Side-chain substitutions in a nanobody directed at ribosomal protein uL30

A protein surface that mixes charged and nonpolar groups poses a chemical problem: a binder must cover the nonpolar parts without stripping water from charges it cannot compensate. The site considered here, formed by loops and adjoining helices of large ribosomal subunit protein uL30 from Methanoculleus marisnigri, is such a surface. Nothing has been assayed, and all structures and effects on binding are model predictions.

Target sequence: MYAVVQVRGVVKTNHEIKDTLKMLRLHHVNHCVLVPDTPAYLGMIRKVKDFVAYGEVDKDTLATLLRTRGRLTGDEKLTDEYVRAHTPYADIDEFAAALCDGEMSFRDLVEIKPVLRLHPPRKGYKTIKRTFQQGGALGYYGPQINDLLYKMR

Starting nanobody (VHH) sequence: QVQLQESGGGLVQAGDSLRLSCAASGRKFKLYIVGWFRQAPGKEREFVAASARENIIADSVKGRFTISRNNAKNTVYLQMNSLKPEDTAVYYCVAVKYANARDLEDPDDYAYWGQGTQVTVSS

Structure prediction before any mutation:
């Protein structure tokens, strides 16, 4: 399971980049989506690699983001009560684990918003002109994506 | 979509035990609540049990019937002990998505129904 965060705006970029971000449901900087580890989704991420940060999200980080940023339709907060009522899981921690393991997806629920609107990262992003490997903010973070996500809770 | 197939019905004597199986086909079986209704001749459908996050057993069969679930086999079981002639009915496996469930004892809550299996308990 990958988390994909939009780091850069798309003003004055080509339509292929804009269309790919739209297909990922990324319309704004600091928005985050969860995508399965499939060749199709990895291909989409590669097309937009200069605009996003991505990596393997863990269940503890995802649970934290769901508690702070999870929203239902009508912009109500996601709660343990909602999870218990509409899923086989007892709380948000079990739900996050199920999402990470691919046992469930946001598409299995009608009322949950599939995009997490994150807070800008504490202390800001590193340079948006370089990849993570080069000391910047872009591209593949591996498991270190969880450090960025935590700063955005 | 899920398709349900019951098995294990038959003719037994009062006091015997019988185990019904409901095999489900379809994706994401664990996201469904699966249960059992029964219908005796000339009577309305009666809730028997549901395998949800917490199992629900009808008062009329508590202590005699239990429900269990094997997600790896996409199967739900109804264990029926100490059978009585009044348990004679067609037993239906039923299913609804967790996301759509409202009242699990209401037959209208369930979108998917099996064809039923006959259980006959003689004196």
């Amino acid at each position: 399971m990958y988390a994909v965060v939009q780091v850069r705006g798309v003003v004055k970029t080509n339509h292929e980049i804009k269309d790919t971000l739209k297909m990922l449901r990324l319309h704004h900087v600091n928005h985050c989506v969860l995508v399965p580890d499939t060749p199709a989704y990895l291909g989409m991420i590669r097309k937009v690699k200069d605009f996003v940060a991505y990596g393997e999200v863990d269940k503890d980080t995802l649970a934290t983001l769901l508690r702070t940023r999870g929203r239902l339709t009508g912009d109500e907060k996601l709660t343990d009560e909602y999870v218990r009522a509409h899923t086989p899981y007892a709380d948000i921690d079990e739900f996050a684990a199920a999402l990470c393991d691919g046992e469930m997806s946001f598409r299995d629920l009608v009322e949950i918003k599939p995009v997490l609107r994150l807070h800008p990262p504490r202390k800001g992003y590193k340079t948006i002109k370089r990849t993570f490997q080069q000391g910047g903010a872009l591209g593949y973070y591996g498991p270190q994506i969880n450090d960025l996500l935590y700063k955005m809770r | 979509q899920v398709q349900l197939q019951e098995s294990g019905g038959g003719l037994v004597q009062a006091g015997d035990s019988l185990r019904l199986s409901c095999a489900a086909s379809g994706r994401k079986f664990k996201l469904y609540i699966v249960g059992w209704f029964r219908q005796a001749p000339g009577k309305e459908r009666e809730f028997v049990a549901a395998s949800a996050r917490e199992n629900i057993i009808a008062d009329s069969v508590k202590g005699r019937f239990t429900i269990s679930r094997n997600n790896a086999k996409n199967t739900v079981y109804l264990q029926m002990n100490s059978l009585k002639p009044e348990d004679t009915a067609v037993y239906y496996c039923v299913a609804v998505k967790y996301a759509n469930a409202r009242d699990l004892e209401d037959p209208d809550d369930y979108a998917y129904w099996g064809q039923g299996t006959q259980v006959t308990v003689s004196s």

Numbering is sequential along each chain and follows no antibody convention. In the starting binder's CDR1 loop, Lys28 forms a salt bridge with target Asp108, Lys30 forms one with target Glu103, and Leu31 lies against target Pro88, Met104 and Asp108. Binder Arg53 in CDR2 rests on target Arg84 and Pro88, and binder Tyr98 in CDR3 on target Thr87 and Pro88. Each mutant is made from, and compared with, the best design so far, called the incumbent. All substitutions are in the binder.

The R53F mutant is predicted to bind more loosely than the incumbent. Arginine lays a long, flexible chain against target Arg84 and Pro88, whereas with phenylalanine no reliable binding arrangement emerges. A rigid, wholly nonpolar ring may suit this partly charged edge of the site poorly.

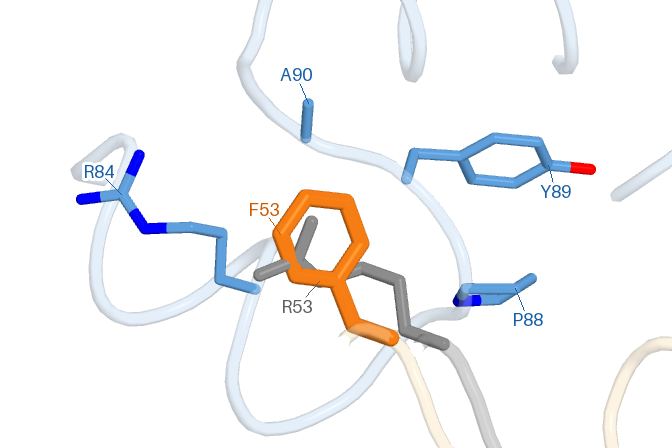
Substitution R53F near target Arg84, Pro88, Tyr89 and Ala90, with the old side chain in gray, the new one in orange and target residues in blue. In every panel, a dashed line is a polar contact in that particular model; the text follows the consensus of the predictions, so the two can differ.

A99S with R102N gives a worse predicted binder. In CDR3, Ala99 only grazes target His86, Asp108 and Leu109, and Arg102 has no persistent partner. The mutant adds a hydroxyl and removes a positive charge, but it cannot be placed with confidence, and the loss cannot be assigned to either change.

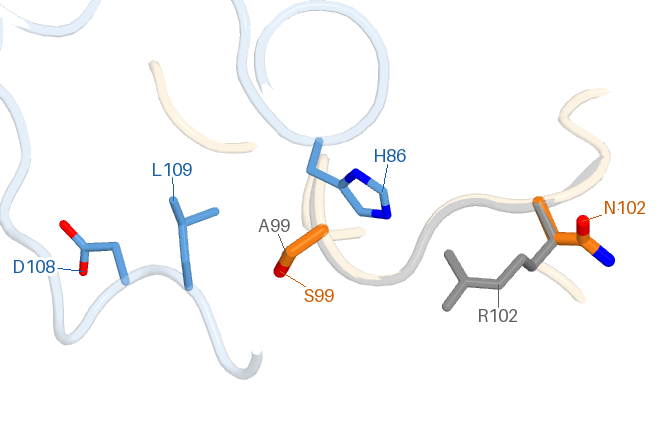
A99S and R102N overlaid on the incumbent's pose, with target His86, Asp108 and Leu109.

With Y98K, the modelled interaction is severely undermined. The tyrosine ring covers target Thr87 and Pro88, while the lysine mutant finds no settled position. Aromatic faces associate favorably with proline rings, and a flexible, charged chain probably cannot replace that contact.

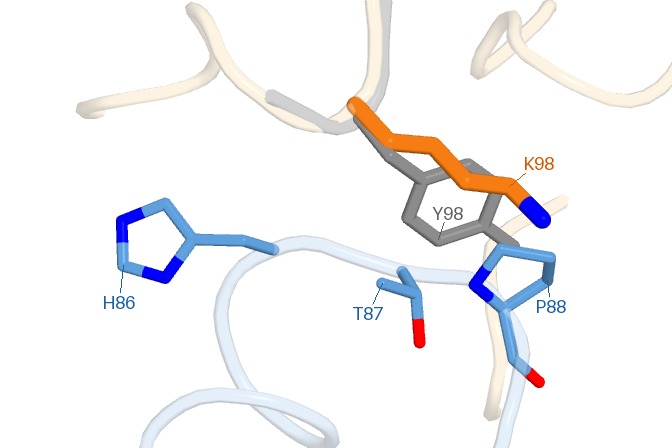
Y98K overlaid on the incumbent's pose, with target His86, Thr87 and Pro88.

K30H counts as a gain for predicted binding. The salt bridge from this CDR1 position to target Glu103 gives way to a hydrogen bond with the backbone of the same residue, and the histidine also rests against it. Exposed salt bridges often contribute little because water competes for both charges, so a compact ring engaging the main chain may be worth more. This mutant becomes the incumbent.

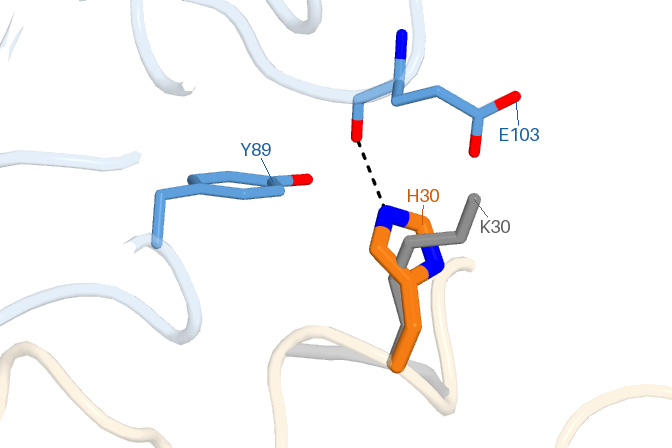
K30H beside target Tyr89 and Glu103.

As for Y98T, the binder is expected to end up binding much worse. The contact with target Thr87 and Pro88 has no dependable counterpart in the mutant, whose placement is uncertain. Threonine retains a hydroxyl, but is probably too short to cover the same surface.

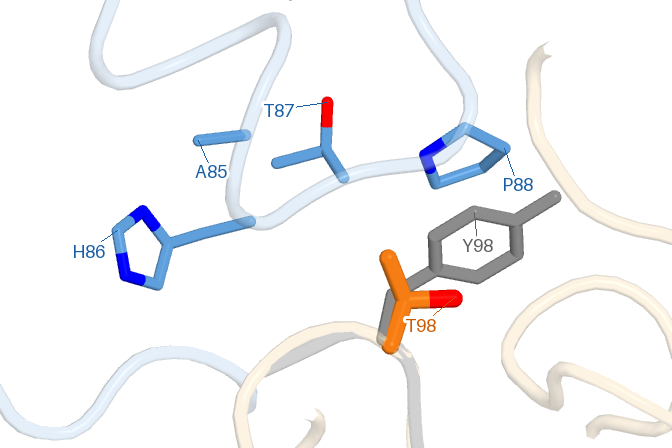
Y98T overlaid on the incumbent's pose, with target Ala85, His86, Thr87 and Pro88.

Y98H is expected to weaken the complex greatly. Histidine keeps an aromatic ring at the position facing target Thr87 and Pro88, yet it yields no trustworthy pose. Imidazole is smaller and more polar than the tyrosine ring, which suggests that aromaticity alone is insufficient.

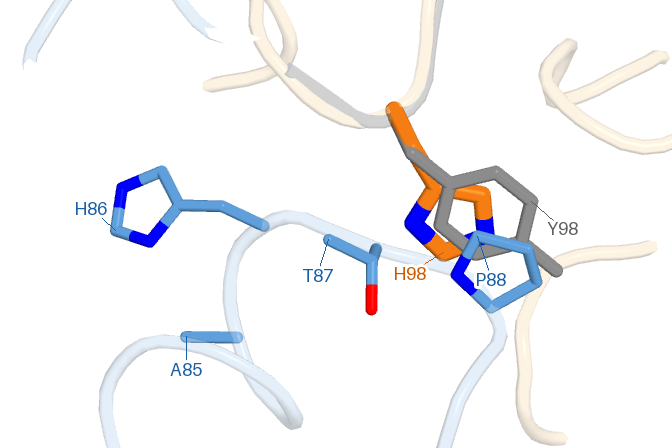
Y98H near target Ala85, His86, Thr87 and Pro88.

The mutant combining Y98D and A99D is predicted to bind far more loosely than the incumbent. In the incumbent, Tyr98 covers target Thr87 and Pro88, and Ala99 now forms a backbone-to-backbone hydrogen bond with target His86. The mutant has no well-defined pose. Adjacent carboxylates would be costly to bury, particularly near target Asp108, although their separate effects are unresolved here.

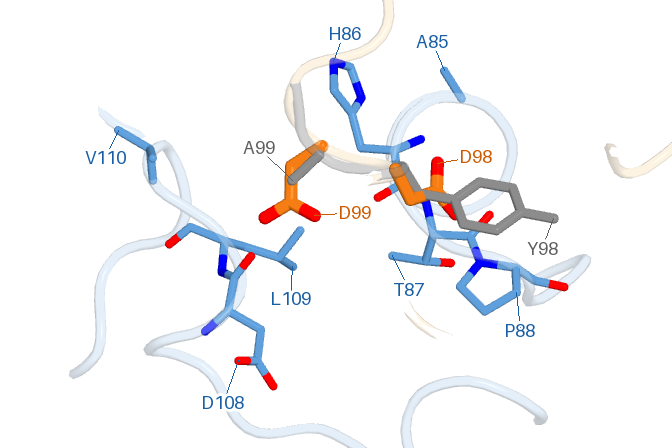
Y98D and A99D overlaid on the incumbent's pose, with target residues including His86, Thr87, Pro88 and Asp108.

R53Y with Y98F gives a much worse predicted binder, with no reliable placement. The incumbent's Arg53 extends across target Arg84, Pro88, Tyr89 and Ala90, despite sharing a positive charge with Arg84. Tyrosine removes that charge but also changes the shape, while phenylalanine at 98 removes only a hydroxyl from the ring facing target Thr87 and Pro88. Because R53F alone is already unfavorable, this result does not establish that the hydroxyl is needed.

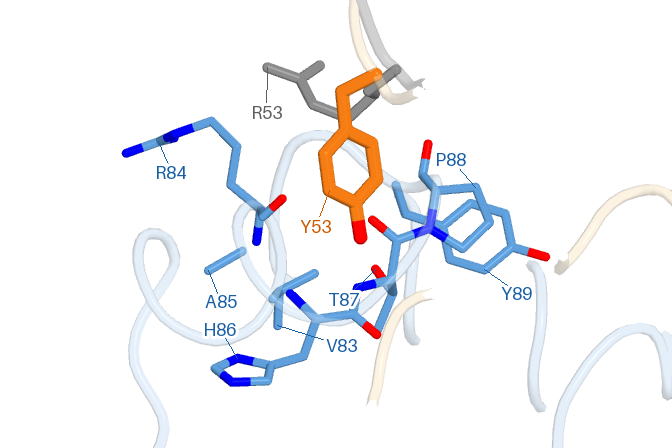
R53Y overlaid on the incumbent's pose, with target residues including Arg84, Pro88 and Tyr89.

With Y98S and A99L together, the computed interaction is badly undermined. Serine removes the ring from target Thr87 and Pro88, and leucine adds bulk where the binder's backbone bonds to target His86. The mutant does not dock convincingly, and either change could be responsible.

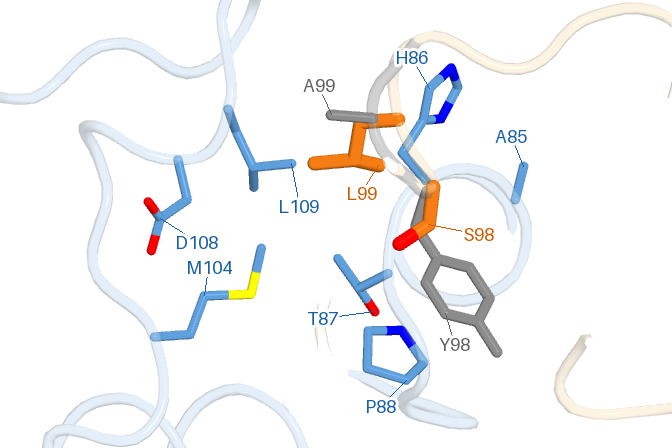
Y98S and A99L overlaid on the incumbent's pose, with target residues including His86, Thr87, Pro88 and Leu109.

E105R with D109T counts as a gain for predicted binding. Neither CDR3 position touches the target consistently before or after substitution, so contacts do not explain the result. The pair makes the binder more positive, which might suit a site containing Glu103 and Asp108, or might alter the loop's preferred shape. Neither change can be credited alone, and both join K30H in the incumbent.

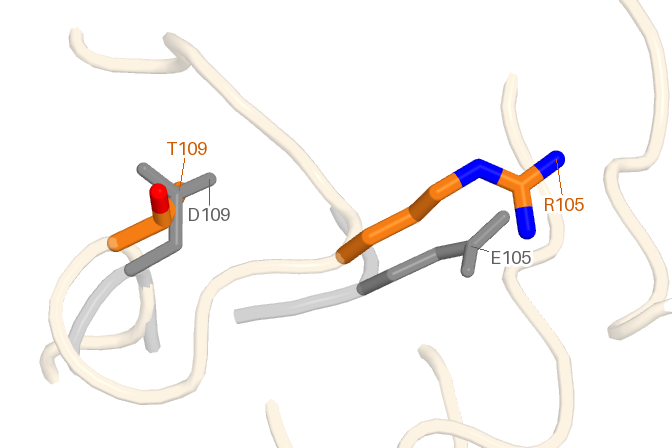
E105R and D109T, with no target residue near enough to be drawn.

As for Y98D on its own, the binder is predicted to end up binding far worse. A short carboxylate replaces the ring lying on target Thr87 and Pro88, and no stable placement is found. Aspartate at 98 is thus damaging even without A99D, probably because it offers little nonpolar surface and strongly prefers water.

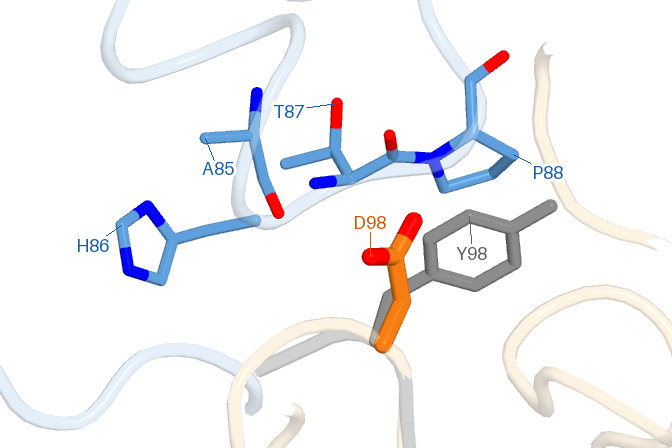
Y98D overlaid on the incumbent's pose, with target Ala85, His86, Thr87 and Pro88.

N100Y is expected to strengthen the complex. Asn100 in CDR3 has no lasting contact with the target, whereas tyrosine reaches target Val110 and lies against it. The larger ring plausibly extends the interface by shielding a nonpolar side chain from water. The incumbent now carries N100Y along with K30H, E105R and D109T.

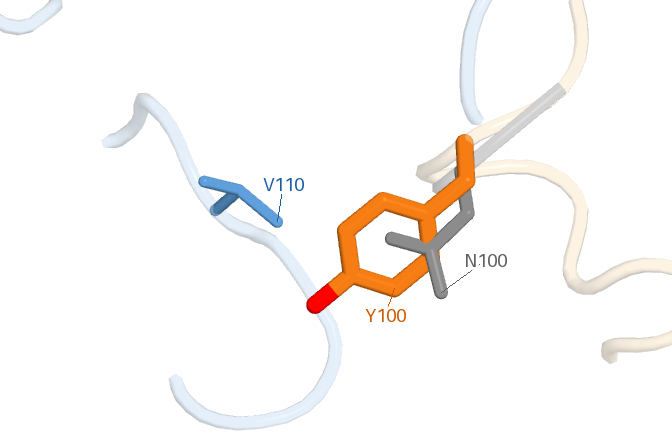
N100Y beside target Val110.

The A99G mutant is predicted to bind far more loosely than the incumbent. Glycine preserves the backbone hydrogen bond to target His86 but loses the contact that alanine now makes with target Leu109. Elsewhere, binder Arg53 gains a hydrogen bond to the backbone of target Arg84 and leaves target Ala90. The alanine methyl probably fills a small space, and may also restrain the loop.

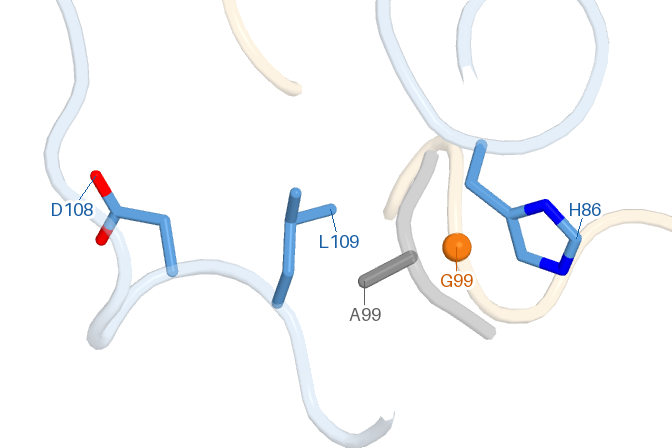
A99G near target His86, Asp108 and Leu109.

L31G with R53N gives a much worse predicted binder. Glycine removes the side chain that meets target Pro88, Met104 and Asp108, and asparagine is probably too short to follow arginine's path from target Arg84 to Ala90. The mutant's position is uncertain, and the two contributions cannot be separated.

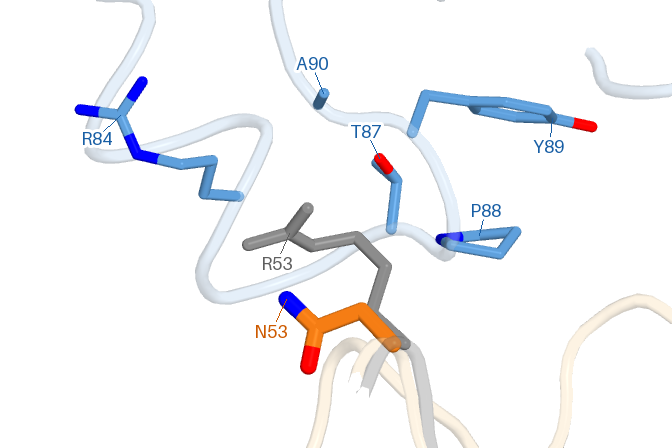
R53N overlaid on the incumbent's pose, with target residues including Arg84, Pro88, Tyr89 and Ala90.

With A99L alone, the modelled interaction is severely undermined. The backbone hydrogen bond to target His86 again survives, but the side chain now touches target Val110 instead of Leu109. Taken with A99G, this suggests a space suited to a methyl group, which glycine leaves empty and leucine overfills.

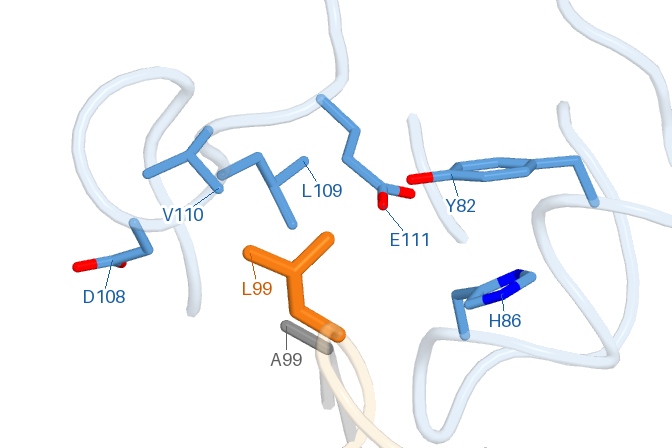
A99L among target residues including His86, Leu109 and Val110.

L31G with R53I counts as a heavy loss for predicted binding. Isoleucine offers a branched, nonpolar chain in place of the arginine spanning target Arg84 to Ala90, but the leucine contact with target Pro88, Met104 and Asp108 is again removed, and no credible pose results. Since this mutant and the R53N pair share L31G, they say little about position 53 itself.

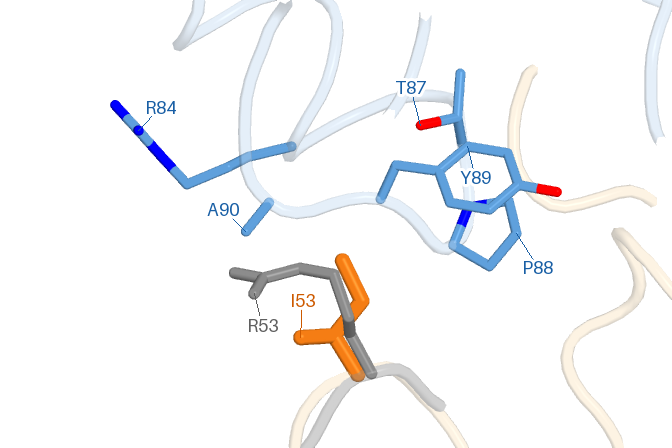
R53I overlaid on the incumbent's pose, with target residues including Arg84, Pro88, Tyr89 and Ala90.

As for L31T, the binder is expected to end up binding much worse. Leucine sits against target Pro88, Met104 and Asp108, while threonine merely brushes target Pro88 and Glu103. Binder Arg53 gains a hydrogen bond to the backbone of target Arg84, which evidently does not compensate. Position 31 appears to need the reach and nonpolar bulk of leucine.

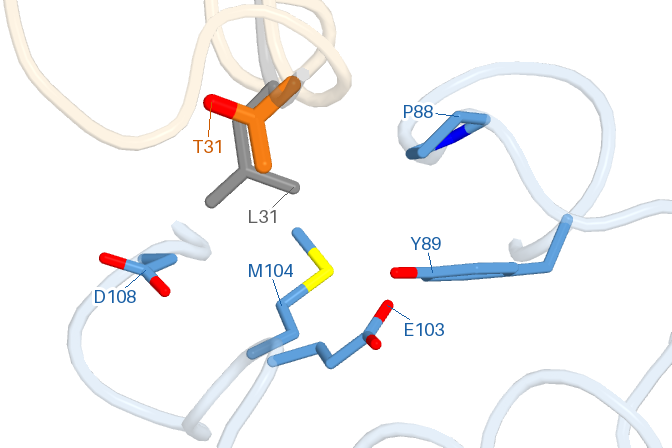
L31T near target Pro88, Glu103, Met104 and Asp108.

L31K with Y98L is expected to weaken the complex greatly. Lysine brings a charge to the position facing target Pro88, Met104 and Asp108, and leucine replaces the ring that now covers target His86, Thr87 and Pro88. The mutant cannot be positioned reliably. Altering both of these neighbors of Pro88 at once may disrupt the fit, but neither effect is isolated.

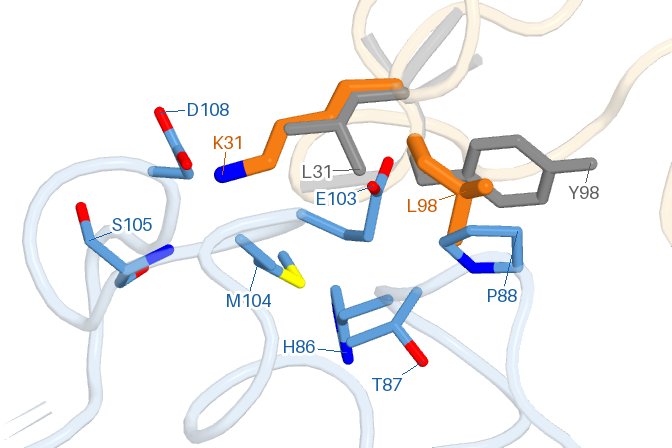
L31K and Y98L overlaid on the incumbent's pose, with target residues including His86, Thr87, Pro88, Met104 and Asp108.

The best design overall carries K30H, N100Y, E105R and D109T. It is predicted to bind far better than the starting nanobody, and its interface is modelled with confidence.

Final sequence: QVQLQESGGGLVQAGDSLRLSCAASGRKFHLYIVGWFRQAPGKEREFVAASARENIIADSVKGRFTISRNNAKNTVYLQMNSLKPEDTAVYYCVAVKYAYARDLRDPDTYAYWGQGTQVTVSS

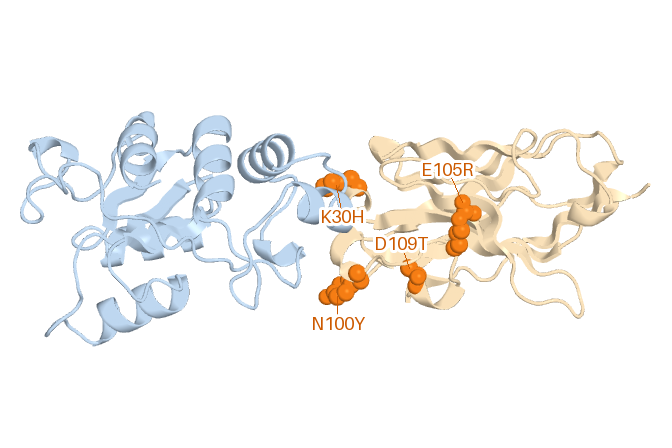
The final complex, with the target in pale blue, the binder in pale orange and the side chains that differ from the start as orange spheres.

The predictions favor a binder that surrounds target Pro88 with a large aromatic ring at position 98, a nonpolar leucine at 31 and a long, flexible arginine at 53, the last in spite of the nearby target Arg84. At 99 they favor alanine, whose backbone bonds to target His86 while its methyl meets target Leu109. Around this core, they favor histidine at 30 for the backbone of target Glu103 and tyrosine at 100 to cover target Val110. The pair of binder Arg105 and Thr109 is also preferred, without direct contact. Binder Lys28 keeps its salt bridge to target Asp108, but its importance is untested.

The predictions argue against small, polar or charged replacements for Tyr98, a shorter polar residue at 31, phenylalanine at 53, and either removing or enlarging the methyl at 99. On this target, the modelled gains come from the margins of the interface and beyond, with the close-fitting residues around Pro88 left in place.